Researcher: The target is a histidine kinase/HSP90-like ATPase domain-containing protein from Croceicoccus, and the site lies across its helices.

Target sequence: MSFAADPQISVPATLLAVRDLSDFLRDRCLAAGIDEGAAMELDLALVEAANNIVQHGLEGAGDKIGLSLELTDEIATLVLTDGGPPASADLFTADAAAPDPLAESGRGMMIIQKCVDSVDYDSEGGVNRLTLTKRLLSA

Starting minibinder, 83 residues: DDEREEARRYFRDQFREFKRKFNRYASGDDDSALLALLLPDSFFRQLKRFHKQGLIDDDEFRRFREDAEEYYDDFERFVRRHR

Structure prediction before any mutation:
């Protein structure tokens, strides 16, 4: 019950405001009793995902990032939203289109994929939605 | 300005957390090798982003990077030995 009670936040799409998203996630994870290691992996994925939205926003995307959390004993779900153009799917999946090495362009997605179990992207009705899901293993 | 001061405070805090997480891993309180490998990448990527936007100037960027690289080298040797 205490996990899913409508926790959400909206912040400006700026590099510094990503800190507020991380603080929100940390506070909710602590309240839900989520293992610190799992919470840190979620935060690493969150930061990379949010920074991709910020970078997209600098190219004319929306001006806000929304974050909602559904945290249970078994699953953590993070949903990031923005109101930018639908090109966000390419940003999260095709950002590795840089001419070369995985080390520069693909690292953000690699971090996300190493930290969560699934990444799902949807863009409908002027809202881009990135869903990150991690299964939680209790100690 | 105010944004740059906030950015410096952010990275001082992030570097403190980076060291704390390394110490937990080294002491056996946190055994996630995945975290040990990803923490440095995440820190350097954020630092690079802030630098590119002018929130961190060249001197600040060098200082933060050098401090973290020193810690990262120690961290990497530890991870390699205790994988």
């Amino acid at each position: 019950m205490s996990f899913a009670a409508d926790p959400q936040i909206s912040v400006p799409a700026t590099l510094l405001a990503v800190r507020d998203l991380s603080d929100f996630l940390r506070d909710r994870c602590l309240a839900a009793g989520i293992d610190e290691g799992a919470a840190m992996e979620l935060d690493l994925a969150l930061v990379e995902a949010a920074n991709n939205i910020v970078q997209h926003g600098l190219e004319g995307a929306g001006d806000k990032i929304g974050l909602s959390l559904e945290l249970t004993d078994e699953i953590a779900t993070l949903v990031l939203t923005d109101g930018g153009p639908p090109a966000s799917a390419d940003l999260f999946t095709a950002d590795a289109a840089a001419p070369d090495p995985l080390a520069e362009s693909g690292r953000g997605m690699m971090i996300i994929q190493k930290c969560v179990d699934s990444v799902d992207y949807d863009s409908e009705g002027g809202v881009n939605r990135l869903t990150l899901t991690k299964r939680l293993l209790s100690a | 300005d105010d944004e740059r001061e906030e950015a410096r405070r952010y990275f001082r805090d992030q570097f403190r957390e980076f060291k704390r997480k390394f110490n937990r891993y080294a002491s056996g309180d946190d055994d996630s090798a995945l975290l040990a490998l990803l923490l440095p990448d995440s820190f350097f990527r954020q630092l690079k982003r802030f630098h590119k936007q002018g929130l961190i100037d060249d001197d600040e960027f060098r200082r933060f990077r050098e401090d973290a690289e020193e810690y990262y080298d120690d961290f990497e040797r530890f991870v390699r030995r205790h994988r």

What is the evidence?

Modeller: All structures and outcomes here are computed, with none measured by experiment.

Researcher: If we make R49L in the binder's second helix, do we lose affinity?

Modeller: No, we gain predicted affinity. Leucine gives up arginine's salt bridge to target E48, but still meets target L15 and N51 and adds Q55. A nonpolar side chain may suit the surface around L15 better. R49L enters the working design, the reference for each new step.

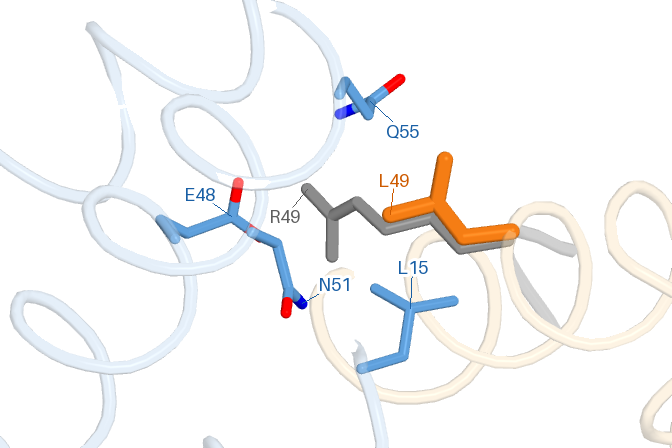
R49L beside target L15, E48, N51 and Q55, with the old side chain gray, the new one orange and target residues blue. Throughout, dashed lines are the polar contacts of just the one model drawn; only those that persist from model to model count as bonds in the text.

Researcher: Would L35M, also in helix 2, bind better or worse than the working design?

Modeller: Neither; predicted binding is about the same. Methionine stays against target M40 and E41 and trades G37 for L44. Either hydrophobic side chain seems to fit, and L35 stays.

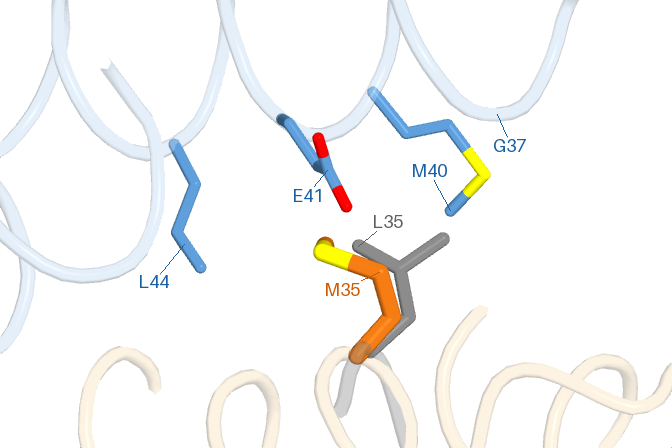
L35M with target G37, M40, E41 and L44.

Researcher: Is R45E with Q46S likely to gain or lose affinity?

Modeller: Likely to lose a great deal. In helix 2, R45 pairs with target E48 and hydrogen-bonds to the E104 backbone, while Q46 rests on target V47. The variant cannot be placed reliably, so its contacts are unknown. Glutamate may repel E48, but neither mutation is tested alone.

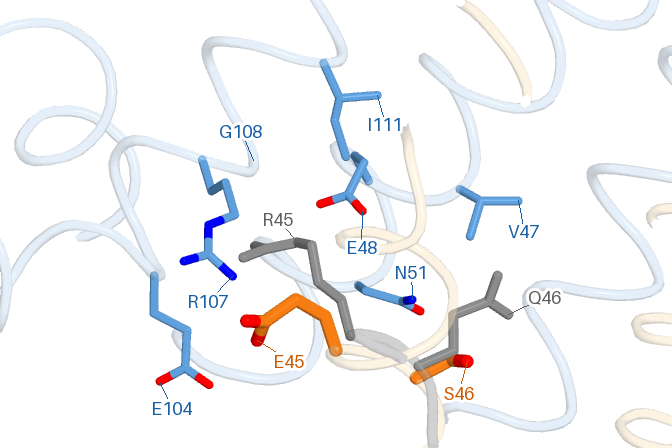
R45E and Q46S overlaid on the earlier pose, near target V47, E48, E104 and R107.

Researcher: Claim: R24M with F50Y binds about as well as the working design. True or false?

Modeller: False; it is predicted to bind better. Binder position 24, in helix 1, has no stable contact either way. In helix 2, F50 touches target L15 and L16, whereas tyrosine touches L15 and hydrogen-bonds to its backbone. That bond may help, though binder R20 also regains a salt bridge to target E36, and the credit belongs to the pair. Both mutations are carried forward.

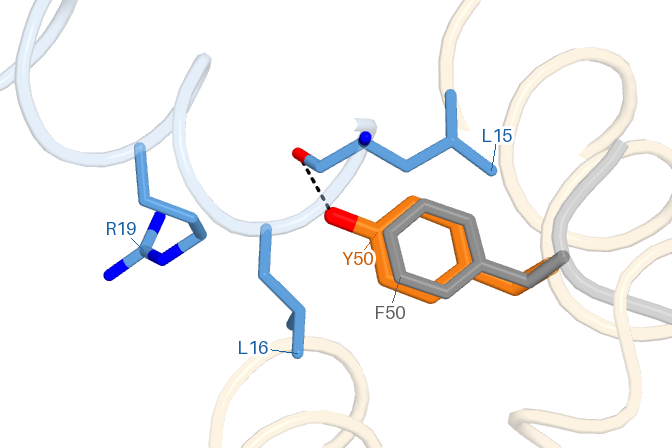
F50Y with target L15, L16 and R19.

Researcher: Is L39M, in helix 2, an upgrade?

Modeller: No, more of a predicted sidegrade. Both side chains lie against target M40 and L44, so methionine seems to offer this hydrophobic patch nothing extra. L39 stays.

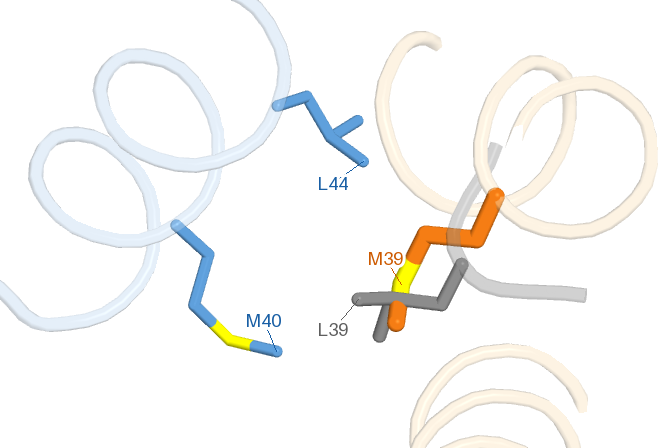
L39M with target M40 and L44.

Researcher: If we make Y10W and K21L in helix 1, do we lose affinity?

Modeller: Yes, predicted affinity falls. Position 10 still meets target R19, and position 21 target M40. Elsewhere, binder S42 gains contacts while E6, L39 and R45 lose some. The pair may shift how the helices sit, but the individual effects are unresolved.

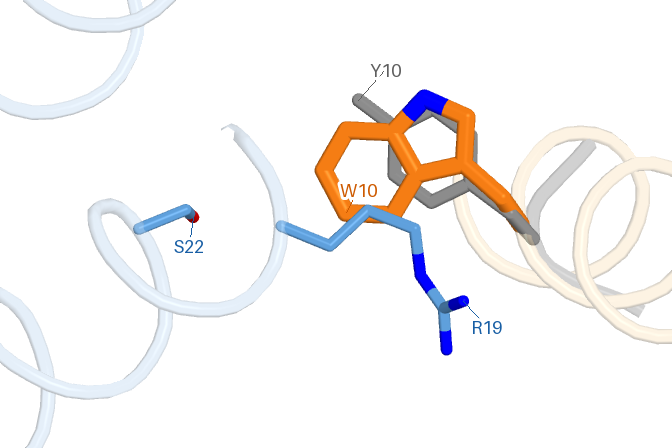
Y10W with target R19 and S22.

Researcher: Would L35K bind better or worse?

Modeller: Worse, by prediction. Lysine forms a salt bridge with target E41, but gives up leucine's contacts with G37 and M40 and approaches the target's positive K134. Since methionine is tolerated, hydrophobic coverage probably matters more here than a charge pair.

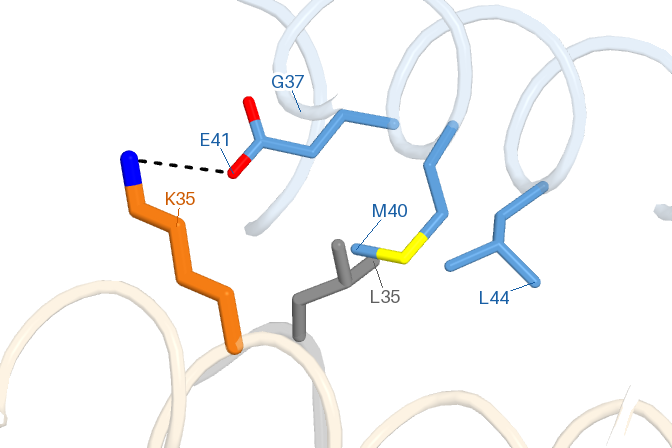
L35K with target G37, M40, E41 and L44.

Researcher: Assess whether R9D with E17D, in helix 1, is likely to gain or lose affinity.

Modeller: Likely to lose it. Neither aspartate holds a lasting target contact. R9 has none either, and E17 sits near the like-charged target E36. Binder L34 loses touch with target K114, but the contacts offer no clear explanation.

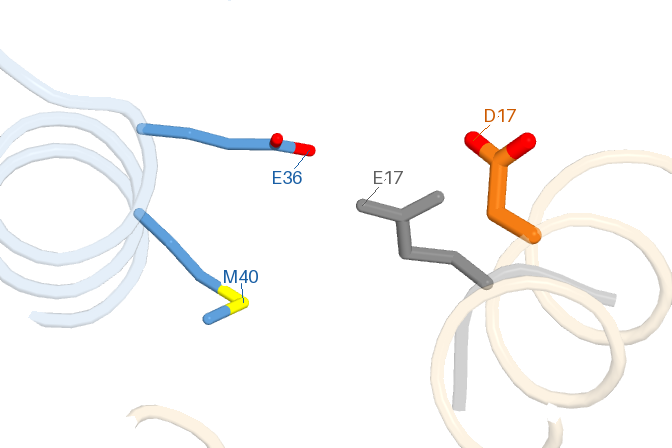
E17D with target E36 and M40.

Researcher: Claim: L38K, in helix 2, leaves binding about equal. True or false?

Modeller: False; predicted binding is far worse. Lysine keeps leucine's contact with target K114, adding a hydrogen bond to its backbone and a salt bridge to target E41. Meanwhile, binder K21 and L34 lose their contacts with target M40 and K114, respectively. Partly burying a charge may cost more than the new bonds repay.

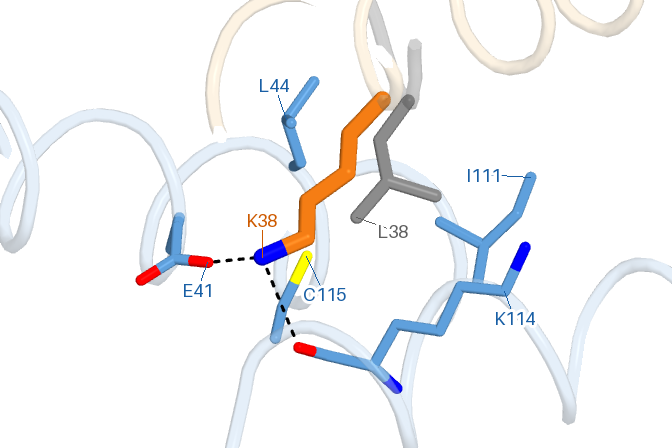
L38K with target E41, L44, I111 and K114.

Researcher: Is E6Q with Y10W, both in helix 1, an upgrade?

Modeller: No, a predicted downgrade. Position 6 still touches target L16 and position 10 target R19, so the contacts leave this unexplained. Y10W is now common to two losing pairs, which makes it a suspect.

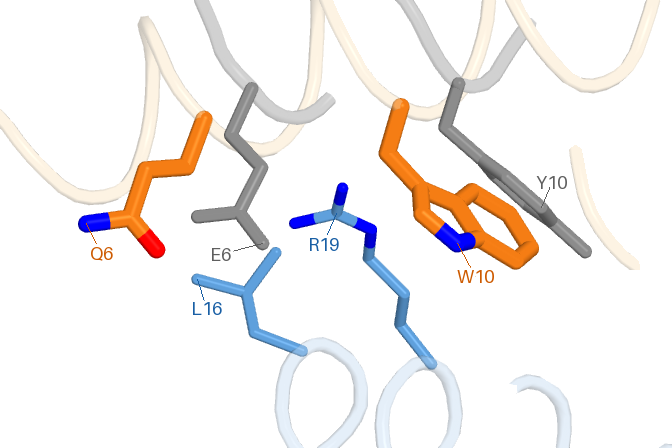
Y10W and E6Q with target L16 and R19.

Researcher: If we make D41V in helix 2, do we lose affinity?

Modeller: No, predicted affinity is kept. Valine loses the salt bridge to target R107, keeps I111 and reaches P101, while binder F44 meets target L102. New nonpolar contact may offset the lost charge pair. D41 stays.

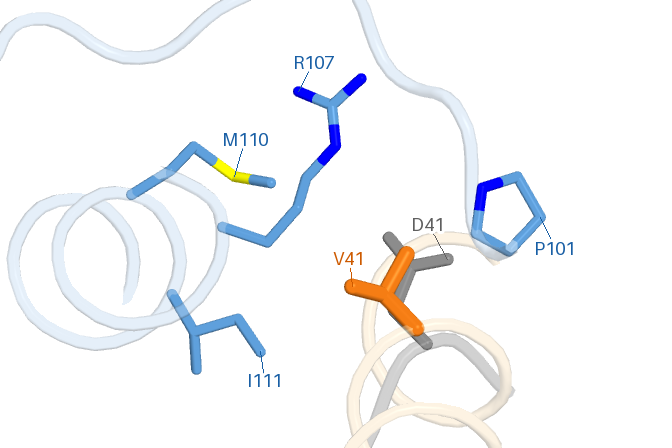
D41V with target P101, R107 and I111.

Researcher: Would the loop mutation S32N bind better or worse?

Modeller: Neither, as modelled. Serine only grazes target E41, while asparagine hydrogen-bonds to it. Competition from water may make that bond worth little. S32 stays.

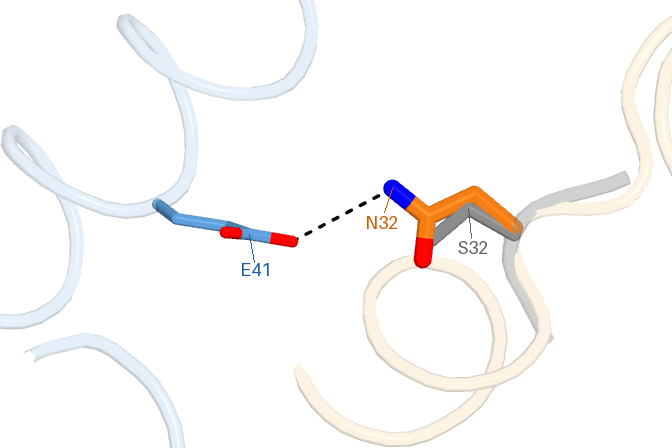
S32N with target E41.

Researcher: Is E3Y with Y10Q, in helix 1, likely to gain or lose affinity?

Modeller: Likely to lose heavily. Position 3 still contacts target L16 and position 10 target R19. An aromatic ring may hold arginine in a way glutamine cannot, though E3Y could also contribute.

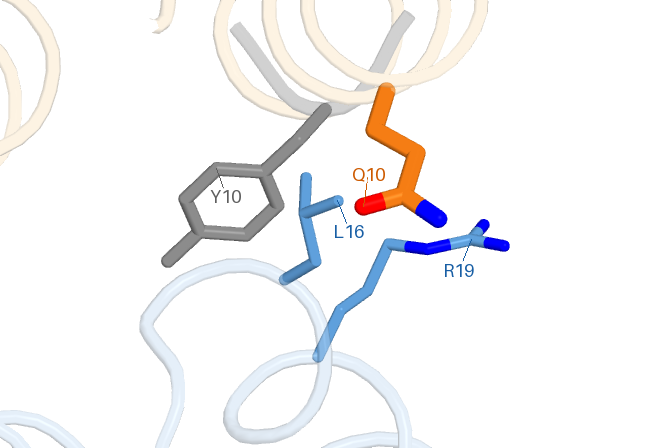
Y10Q near target L16 and R19, with the old binder overlaid on the new pose.

Researcher: Claim: Y10F with R45Y matches the working design. True or false?

Modeller: False; it is predicted to bind far worse. F10 still meets target R19. Y45 touches target E48, but lacks arginine's salt bridge to it and its contacts with target E104 and R107. Both steps replacing R45 fare very poorly, suggesting it matters, although neither isolates it.

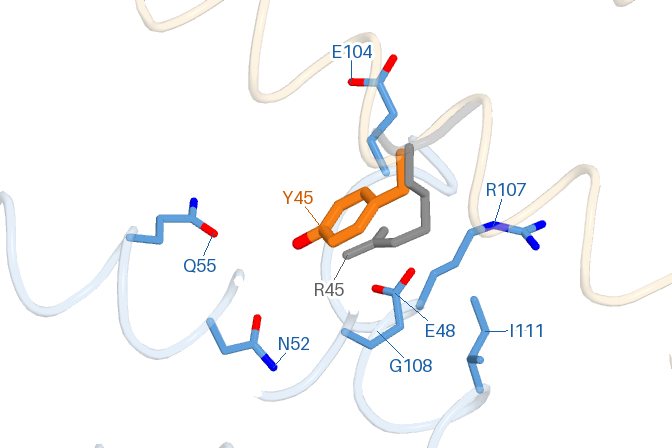
R45Y with target E48, E104 and R107.

Researcher: Is E6Q alone an upgrade?

Modeller: No, a sidegrade in the predictions. Its contact with target L16 becomes marginal, at no evident cost, and E6 stays. This points to Y10W as the cause of the loss when the two are combined, perhaps through tryptophan's bulk.

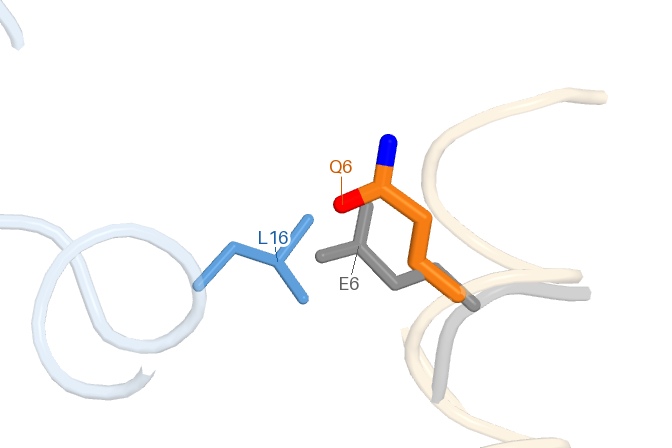
E6Q with target L16.

Researcher: If we make S32L and L38I, do we lose affinity?

Modeller: Yes, computed affinity falls. L32 loses serine's faint contact with target E41. I38 keeps target K114 and adds I111, but binder L34 slips off K114. Isoleucine branches closer to the backbone and may fit less well, though either mutation could be responsible.

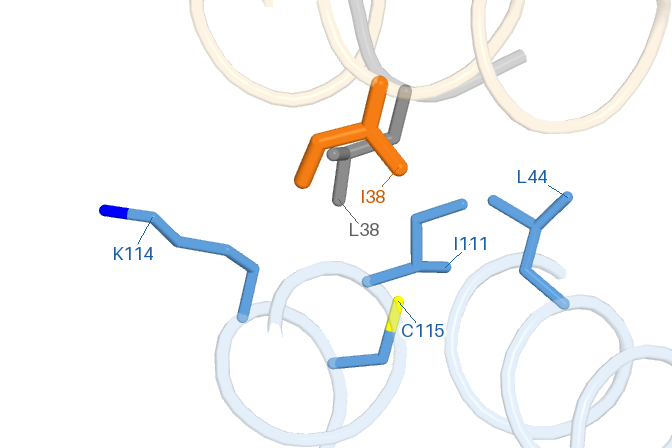
L38I with target L44, I111, K114 and C115.

Researcher: Would Y10W with L55Q bind better or worse?

Modeller: Worse, as predicted. Tryptophan keeps target R19 and adds S22 and V47. Binder loop residue L55 covers target L15 and L16, whereas glutamine only brushes L15. Lost hydrophobic contact may add to the suspected cost of tryptophan.

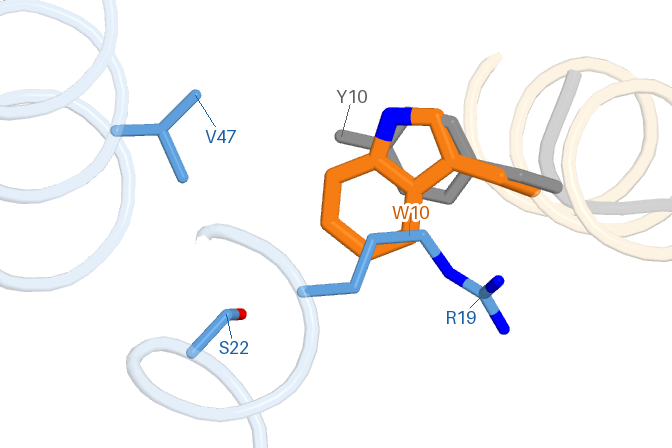
Y10W with target R19, S22 and V47.

Researcher: Assess whether E3Q is likely to gain or lose affinity.

Modeller: Likely neither; predicted affinity holds. Both side chains lean on target L16, a contact that apparently needs no charge. E3 stays.

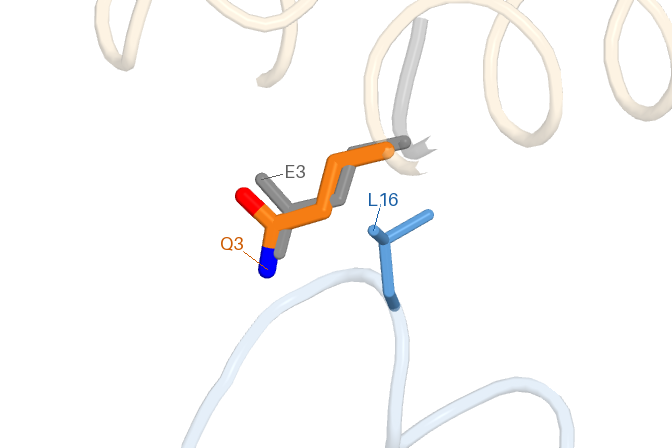
E3Q with target L16.

Researcher: Which design comes out best overall?

Modeller: The one carrying R24M, R49L and F50Y. It is predicted to bind better than the start, with a confidently modelled interface.

Final sequence: DDEREEARRYFRDQFREFKRKFNMYASGDDDSALLALLLPDSFFRQLKLYHKQGLIDDDEFRRFREDAEEYYDDFERFVRRHR

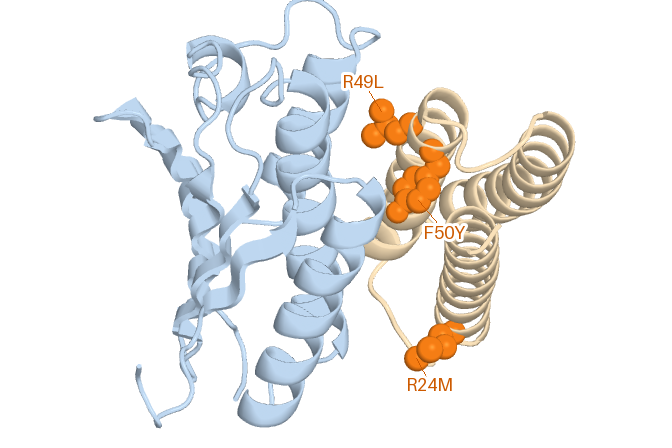
The final complex, with the target pale blue, the binder pale orange and R24M, R49L and F50Y as orange spheres.

Researcher: What does this target want from a binder?

Modeller: The predictions favor an interface carried mainly by helix 2. Binder positions 35, 38 and 39 suit hydrophobic side chains facing target M40, L44 and K114, with methionine tolerated at 35 and 39. Around target L15, they favor leucine at binder position 49 and, on evidence from paired mutations, Y50 and L55. Paired mutations also support keeping binder R45 against target E48 and E104, and binder Y10 against target R19.

Binder positions 3, 6, 32 and 41 each tolerate the single mutation tried. The predictions argue against lysine at 35 or 38, and probably against tryptophan or glutamine at 10 and replacing R45. An added salt bridge or hydrogen bond does not by itself raise predicted affinity, particularly when it costs a hydrophobic side chain.